The binder, a nanobody, covers a patch of strands and loops on an SH3b domain-containing protein from Paracoccaceae. The patch includes a tryptophan, small nonpolar side chains, an arginine and several acidic residues.

Target sequence: MFRNLLIAATLTLLPAAASASEAWTTGGVNFRSGPSTHYAVITTLPRCAVIDTHEWQDGWVRASWQGRYGWLSGRYVSDSNAHCNAGYRPAASGGHSGYSRGY

Starting binder, the first baseline: EVQLVESGGGVVQPGGSLRLSCAASGFDFEESFTSWVRQAPGKGPEWVSSIAGGGSFKLYADSVKGRFTISRDNSKNTLYLQMNSLRPEDTALYYCARDMVPIGGGRFRVGRAHSSQGTLVTVSS

Folding the sequences together gives this model.
């Protein structure tokens, strides 16, 4: 009861989540200056972009991509590249890339 | 009015299995980074596992890697923890939490307290 009624700040020592972890996007996704849709879009990452994840906030992850830092929605982040094997279509002319609306 | 309701706890023998569920309401579950946290008797809270909103990015405490599997079903707004090869040291009250917020130095603050009583797991011979 009392735990459920309080704003609790519980410090939990993390696994190596503070370490960068390699990850892949699951669709086209905006790469933003901060951890919400209120932050400016720096660029849009294609599906299966390779990123290094660093920290998580409010469902968003701070990541590095091609030497640049930014934030993307965790809805479109995978710790596996299995979705990038069979059926993957490289954006050879940029005409077939999709991206996540509004994220 | 965010609500998180845990279920699936119980008493099992060492080596047994349990599957915990966490029903979520009152927030955008699919957008949220969600976690399992446990608290053993007389101890402070311990982070167990987390999963990103898309369901494809998962993190585990070293003490549970290879034995526990986190998952989510966004169509049911439900978070799961499959616990296999249970040990007596896994005995704890298990809670789900939304939004583990980074606070620097590789540490997280487990999110705000919500309508959550936890679900008790007892591993005893």
């Amino acid at each position: 009861m009392f735990r459920n009624l309080l704003i609790a700040a519980t410090l939990t020592l993390l696994p190596a989540a503070a370490s960068a972890s390699e990850a892949w996007t699951t669709g086209g996704v905006n790469f933003r200056s901060g951890p919400s849709t209120h932050y400016a879009v720096i660029t849009t990452l294609p599906r299966c972009a390779v990123i290094d994840t660093h920290e998580w906030q409010d469902g968003w992850v701070r990541a590095s991509w091609q030497g640049r830092y930014g934030w993307l929605s965790g809805r479109y982040v995978s710790d596996s590249n299995a979705h990038c094997n069979a059926g993957y279509r490289p954006a050879a002319s940029g005409g077939h890339s999709g991206y996540s609306r509004g994220y | 009015e965010v609500q998180l309701v845990e279920s699936g706890g119980g008493v099992v023998q060492p080596g047994g299995s349990l599957r915990l569920s966490c029903a979520a309401s009152g927030f955008d579950f699919e957008e949220s980074f969600t976690s399992w946290v446990r608290q053993a008797p007389g101890k402070g809270p311990e982070w167990v596992s987390s999963i990103a909103g898309g369901g494809s990015f998962k993190l585990y405490a070293d003490s549970v890697k290879g034995r526990f599997t986190i998952s989510r079903d966004n169509s049911k707004n439900t978070l799961y923890l499959q616990m296999n090869s249970l040990r007596p040291e896994d005995t704890a009250l298990y809670y789900c939490a939304r939004d583990m917020v980074p606070i620097g130095g590789g540490r997280f603050r487990v999110g705000r307290a919500h309508s959550s009583q936890g679900t008790l797991v007892t591993v005893s011979s």

Numbering runs sequentially along each chain, not by an antibody scheme, and residues belong to the binder unless marked as the target's. All structures and outcomes here reflect a model's prediction of the interface, not an experiment.

## Mutant 1

Phe57Gln replaces a ring lying against target Ala23, Thr53, Trp56, Val77 and Asp79. The mutant is expected to be a weaker binder. It cannot be placed reliably, probably because a polar amide suits this largely nonpolar patch poorly.

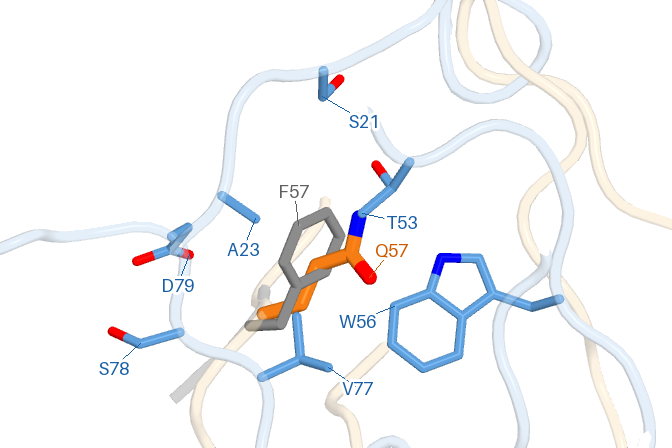
Phe57Gln near target Ala23, Trp56 and Val77, with the old side chain gray, the new one orange and target residues blue. Each close-up shows one of several predicted models, with close polar atoms joined by dashes; the text goes by what most predictions agree on, which may be fewer bonds.

## Mutant 2

Glu31Asp shortens an acid that rests on target Arg75 and forms a salt bridge with it. Predicted binding is about the same. Both contacts persist, so either length apparently brings the charge within reach.

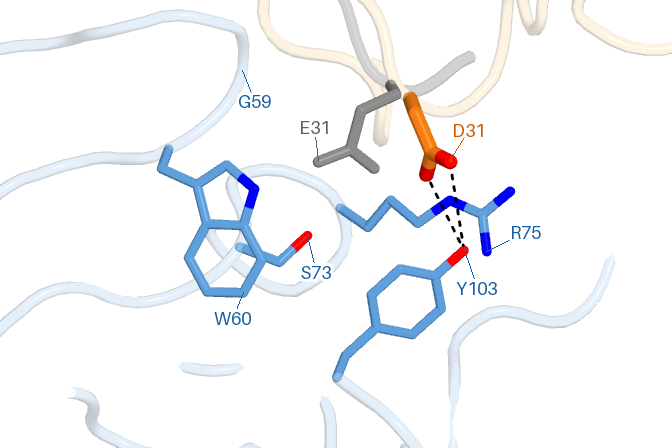
Glu31Asp beside target Arg75 and Tyr103.

## Mutant 3

Ser56Ala alters a residue that touches target Ser78 and shares a backbone hydrogen bond with target Asp79. This should be a comparable binder, by prediction. Both contacts remain, suggesting the hydroxyl is dispensable. New hydrogen bonds from Glu30 to target His96 and Gly54 to target Gly95 bring no evident benefit, and the baseline stays.

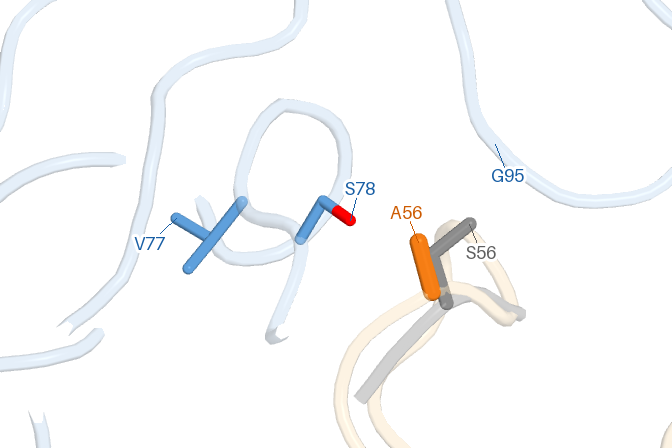
Ser56Ala with target Val77, Ser78 and Gly95.

## Mutant 4

Glu31Asp and Ser56Ala, at target Arg75 and Ser78, return with Phe33Leu, which replaces a ring against target Trp56. A much stronger binder is expected, and all three swaps enter the baseline.

In a shifted pose, Leu33 still meets target Trp56, now joined by Val101. Ala56 keeps its contacts, and Asp31 keeps the salt bridge while touching and hydrogen bonding to target Tyr103. The smaller leucine may let the surfaces settle together, but it is not tested alone, so the gain may need the combination.

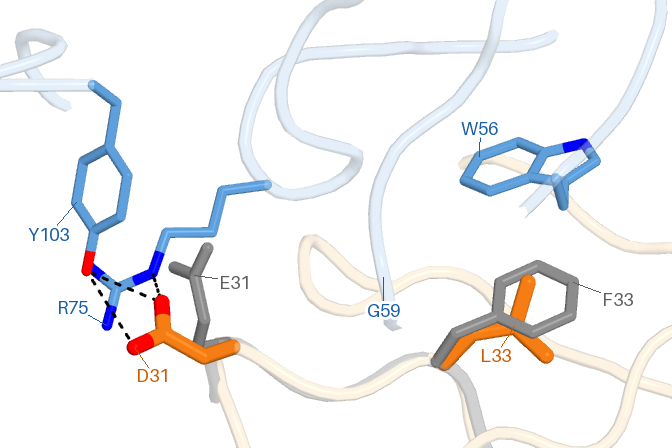
Glu31Asp and Phe33Leu with target Trp56, Arg75 and Tyr103.

## Mutant 5

Asp31Glu lengthens the acid at target Arg75 and Tyr103, Phe57Tyr adds a hydroxyl at the nonpolar patch, and Leu59Phe enlarges a residue grazing target Trp56. Together they are expected to make a far weaker binder. No dependable pose emerges. Glutamate was tolerated earlier, so crowding at 57 or 59 is plausible.

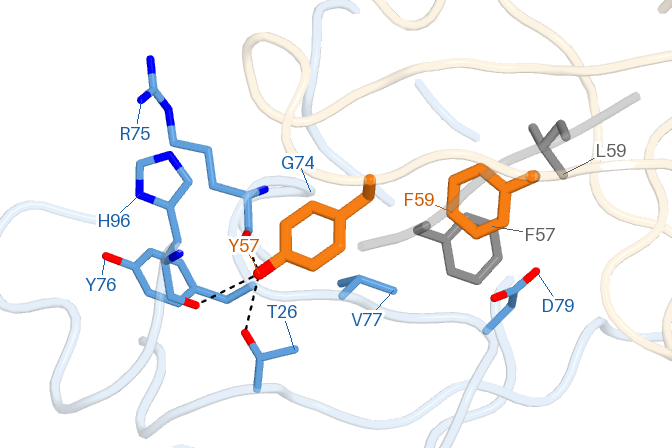
Phe57Tyr and Leu59Phe with target Arg75, Val77 and Asp79.

## Mutant 6

Glu30Trp replaces an acid that leans on target Arg75 and hydrogen bonds to target His96. The prediction is a much weaker binder, with no convincing placement. Lost charge near the arginine, the indole's bulk, or both could be responsible.

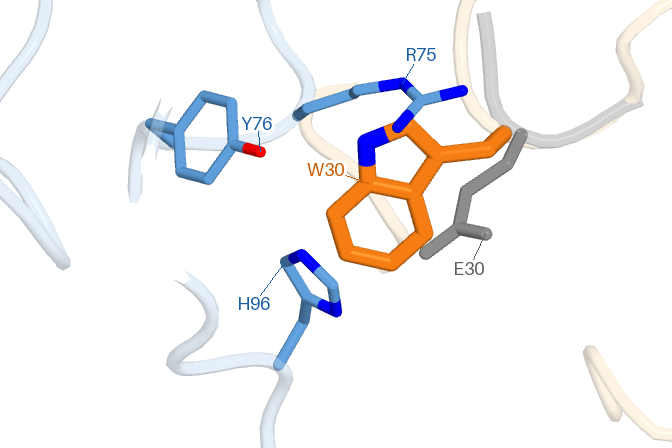
Glu30Trp near target Arg75, Tyr76 and His96.

## Mutant 7

Asp31Ser removes the acid at target Arg75 and Tyr103, Ala56Ser restores a hydroxyl by target Ser78, and Arg107Lys changes a hydrogen-bond partner of target Thr10. This mutant is expected to bind far more weakly.

The pose moves, with Lys107 and Gly106 bonding to the backbone of target Thr12 and Leu13. Ser56 keeps its contacts, but Ser31 offers only a hydrogen bond to target Arg75. The missing salt bridge is a likely contributor.

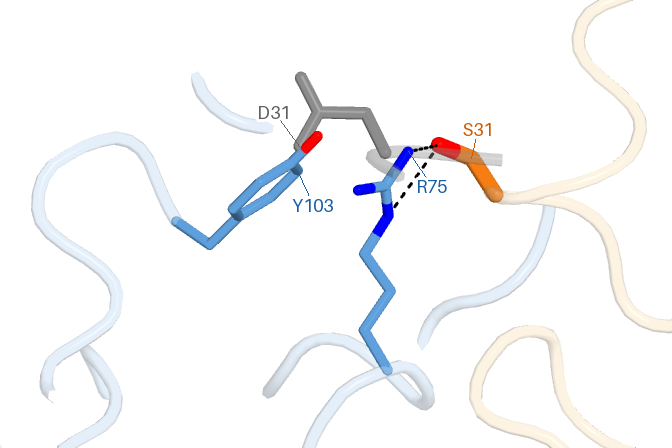
Asp31Ser facing target Arg75 and Tyr103.

## Mutant 8

Ala56Ile, at target Ser78 and Asp79, comes with Ile103Met and Gly104Val. Ile103 has no lasting partner, and Gly104 only brushes target Leu14. A much weaker binder is expected. The pose is uncertain, though branched side chains might disturb the backbone pairing at 56 or the loop's shape at 104.

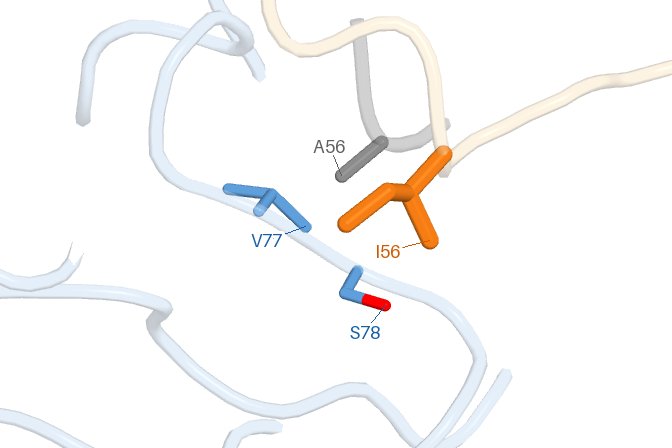
Ala56Ile beside target Val77 and Ser78.

## Mutant 9

Arg112Lys changes a residue with no consistent target contact. The mutant is expected to be a stronger binder and becomes the baseline. As the pose adjusts, Lys112 forms a salt bridge with target Asp58, which seems to outweigh Asp31's lost packing against target Tyr103. It may also offset repulsion between Asp99 and target Asp58.

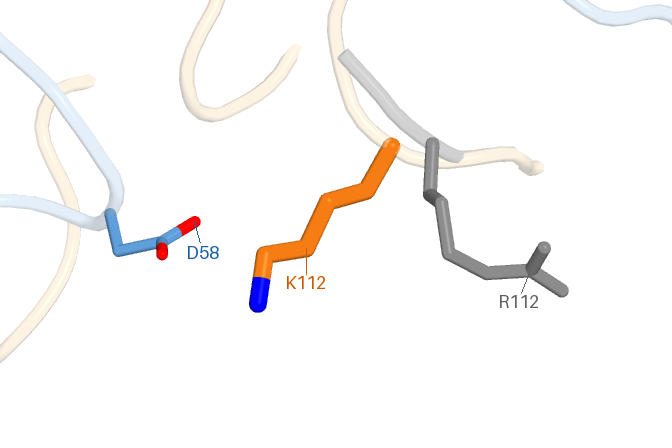
Arg112Lys with target Asp58.

## Mutant 10

Gly54Gln adds a side chain where the backbone hydrogen bonds to that of target Gly74. Weaker binding is predicted. Gln54 lies against target Arg75 in a shifted pose, without the backbone bond. Asp31 and Asp99 gain contacts, but Asp28 loses a salt bridge to that arginine, Glu30 its packing there, and Asp31 its bond to target Tyr103. A side chain here probably displaces its neighbours.

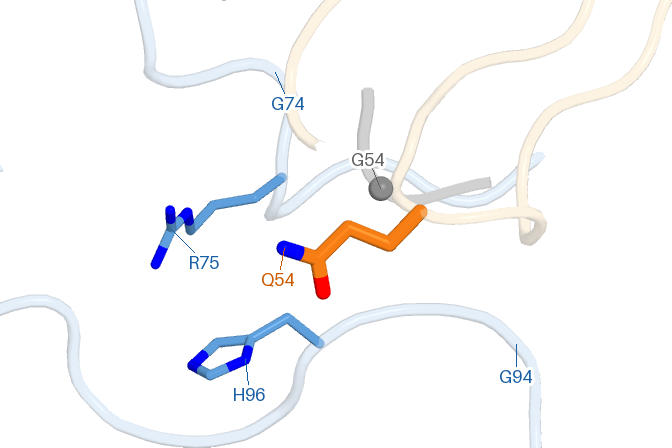
Gly54Gln near target Gly74 and Arg75.

## Mutant 11

Glu30Ile removes an acid now paired with target Arg75, Phe57Ile takes the ring from the nonpolar patch, and Asp99Leu replaces a contact with target Asp58 and Gly59. The result is expected to be a far weaker binder. It finds no reliable pose, and with three contact sites altered, the cause cannot be assigned.

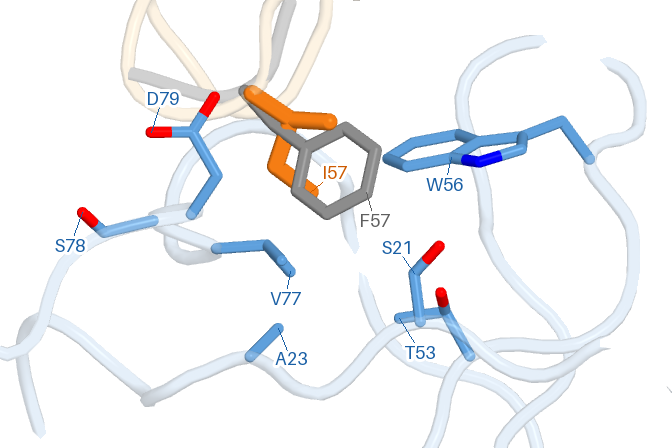
Phe57Ile among target Ala23, Thr53, Trp56 and Val77.

## Mutant 12

Glu30Leu and Asp31Asn neutralize two partners of target Arg75, while Val110Ile enlarges a residue on target Leu6 and Ala8. The expectation is a weaker binder.

Leu30 and Asn31 still reach the arginine, without salt bridges, and Ile110 moves to target Ile7. The shift also costs Asp28 its salt bridge, Gly54 its backbone bond and Val101 its contact with target Trp56. Lost charge is the likeliest explanation.

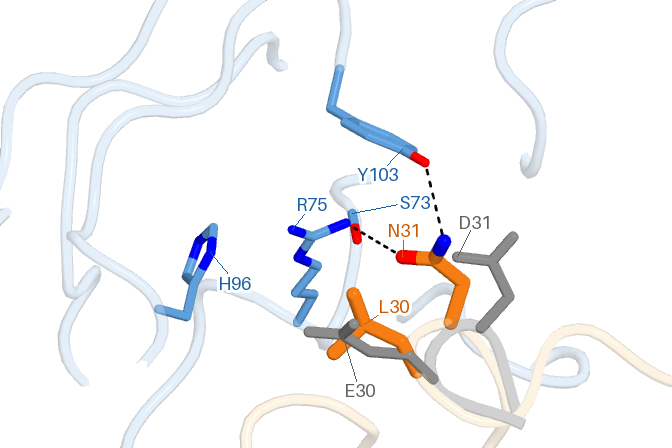
Glu30Leu and Asp31Asn with target Arg75, His96 and Tyr103.

## Mutant 13

Asp31Asn alone replaces the acid that pairs with target Arg75 and hydrogen bonds to target Tyr103. It is expected to give a weaker binder. Asn31 hydrogen bonds to both, but its salt bridge is gone, as are Asp28's bridge and Gly54's backbone bond. Since the shape hardly changes, charge appears to matter.

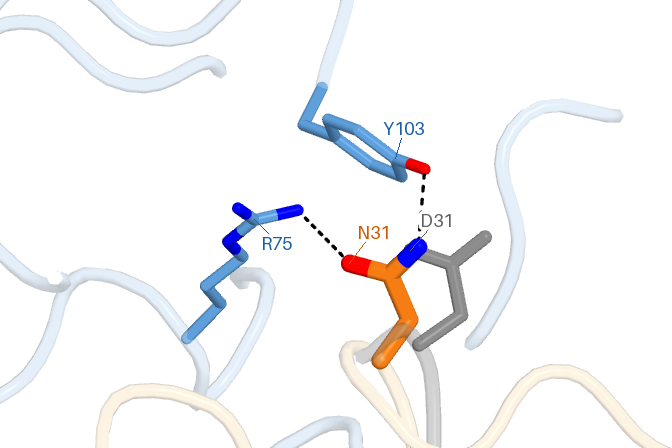
Asp31Asn beside target Arg75 and Tyr103.

## Mutant 14

Phe108Leu trims a side chain resting on target Ala9. A stronger binder is expected, and the swap joins the baseline. The pose shifts and Leu108 has no stable partner, so the contacts do not explain the gain.

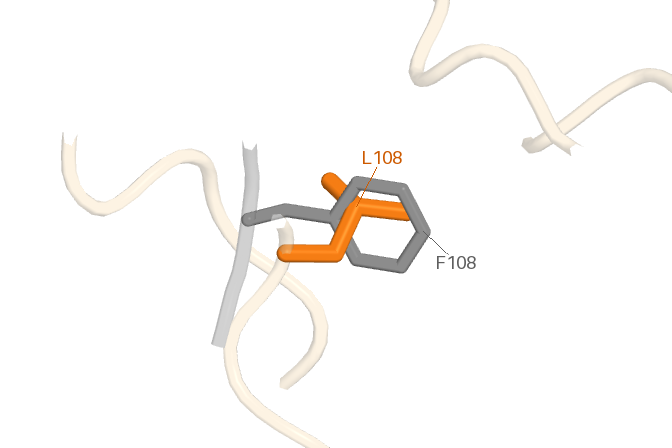
Phe108Leu, with no target residue close enough to draw.

## Mutant 15

Glu30Ala removes a salt bridge to target Arg75, Leu33Pro alters a contact with target Trp56, and Gly105Ser changes a residue with no regular partner. This is expected to be a much weaker binder. Its placement is unresolved; proline may distort the backbone, compounding the lost charge.

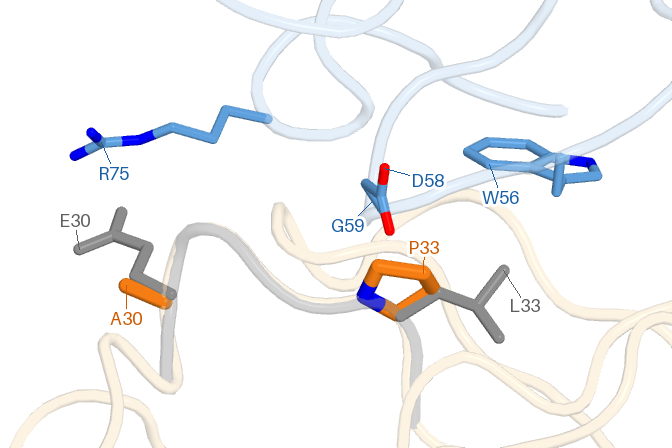
Glu30Ala and Leu33Pro with target Trp56 and Arg75.

## Mutant 16

Leu33Met and Arg109Tyr change residues that respectively touch target Trp56 and bond to its backbone, while Gly54Ser alters the partner of target Gly74. Predicted binding is far weaker.

Met33 keeps its contact, Tyr109 meets target Gln57 and Asp58, and Ser54 trades the backbone bond for contact with target Arg75. Ala52 and Asp99 lose contacts as the pose moves. The resemblance to Gly54Gln suggests position 54 contributes.

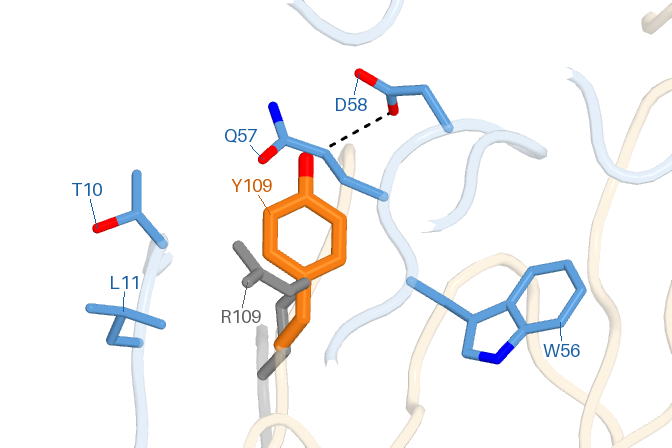
Arg109Tyr near target Trp56, Gln57 and Asp58.

## Mutant 17

Gly54Phe and Val101Phe put rings at the contacts with target Gly74 and Trp56, and Gly111Ser changes a residue lacking a steady partner. The mutant is expected to be a far weaker binder.

Phe54 lies on target Arg75 and His96, Phe101 on target Glu55 and Trp56, and Ser111 skims target Gln57. Position 54 loses its backbone bond, and Glu30, Asp31 and Ala52 each lose a contact. The added bulk probably pushes the binder out of register.

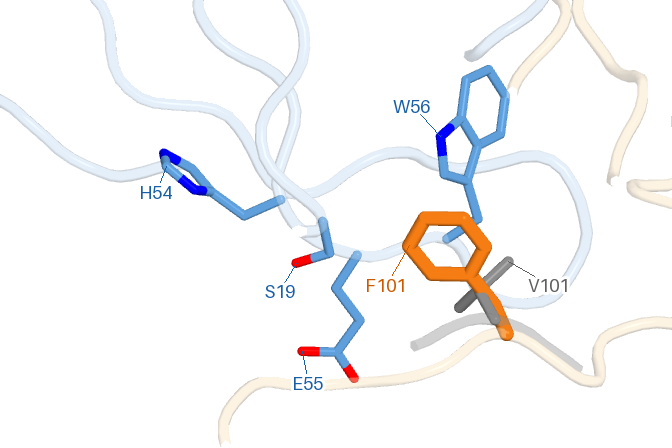
Val101Phe beside target Glu55 and Trp56.

## What this target wants

The best design is mutant 14, carrying Glu31Asp, Phe33Leu, Ser56Ala, Phe108Leu and Arg112Lys. It has a confidently modelled interface and is expected to be a much stronger binder than the start.

Final sequence: EVQLVESGGGVVQPGGSLRLSCAASGFDFEDSLTSWVRQAPGKGPEWVSSIAGGGAFKLYADSVKGRFTISRDNSKNTLYLQMNSLRPEDTALYYCARDMVPIGGGRLRVGKAHSSQGTLVTVSS

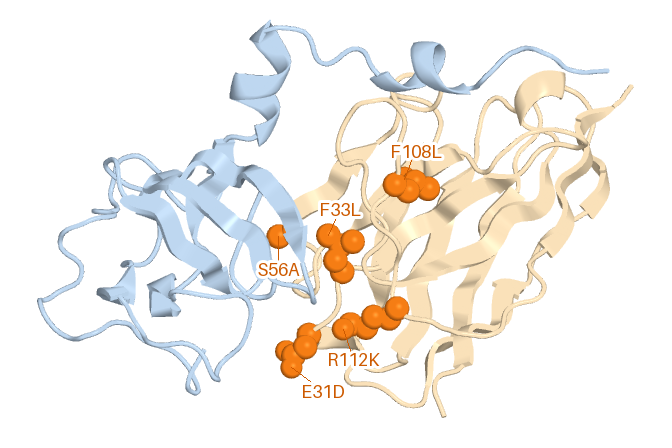
The final complex, with the target pale blue, the binder pale orange and side chains that differ from the start as orange spheres.

The predictions favor a nonpolar cluster around target Trp56, made of Phe57, Leu33, Ala52 and Val101, flanked by complementary charges: acids at 30 and 31 for target Arg75, and lysine at 112 for target Asp58. They also favor small residues where the backbones pair, with glycine at 54 against target Gly74 and alanine or serine at 56 against target Asp79. Leucine is preferred to phenylalanine at 108, for unclear reasons.

The clearest things to avoid are a polar amide at 57, a neutral residue at 31, tryptophan at 30 and a side chain at 54. Proline at 33 and extra bulk at 56 or 101 also look unfavorable, though they appear only alongside other swaps.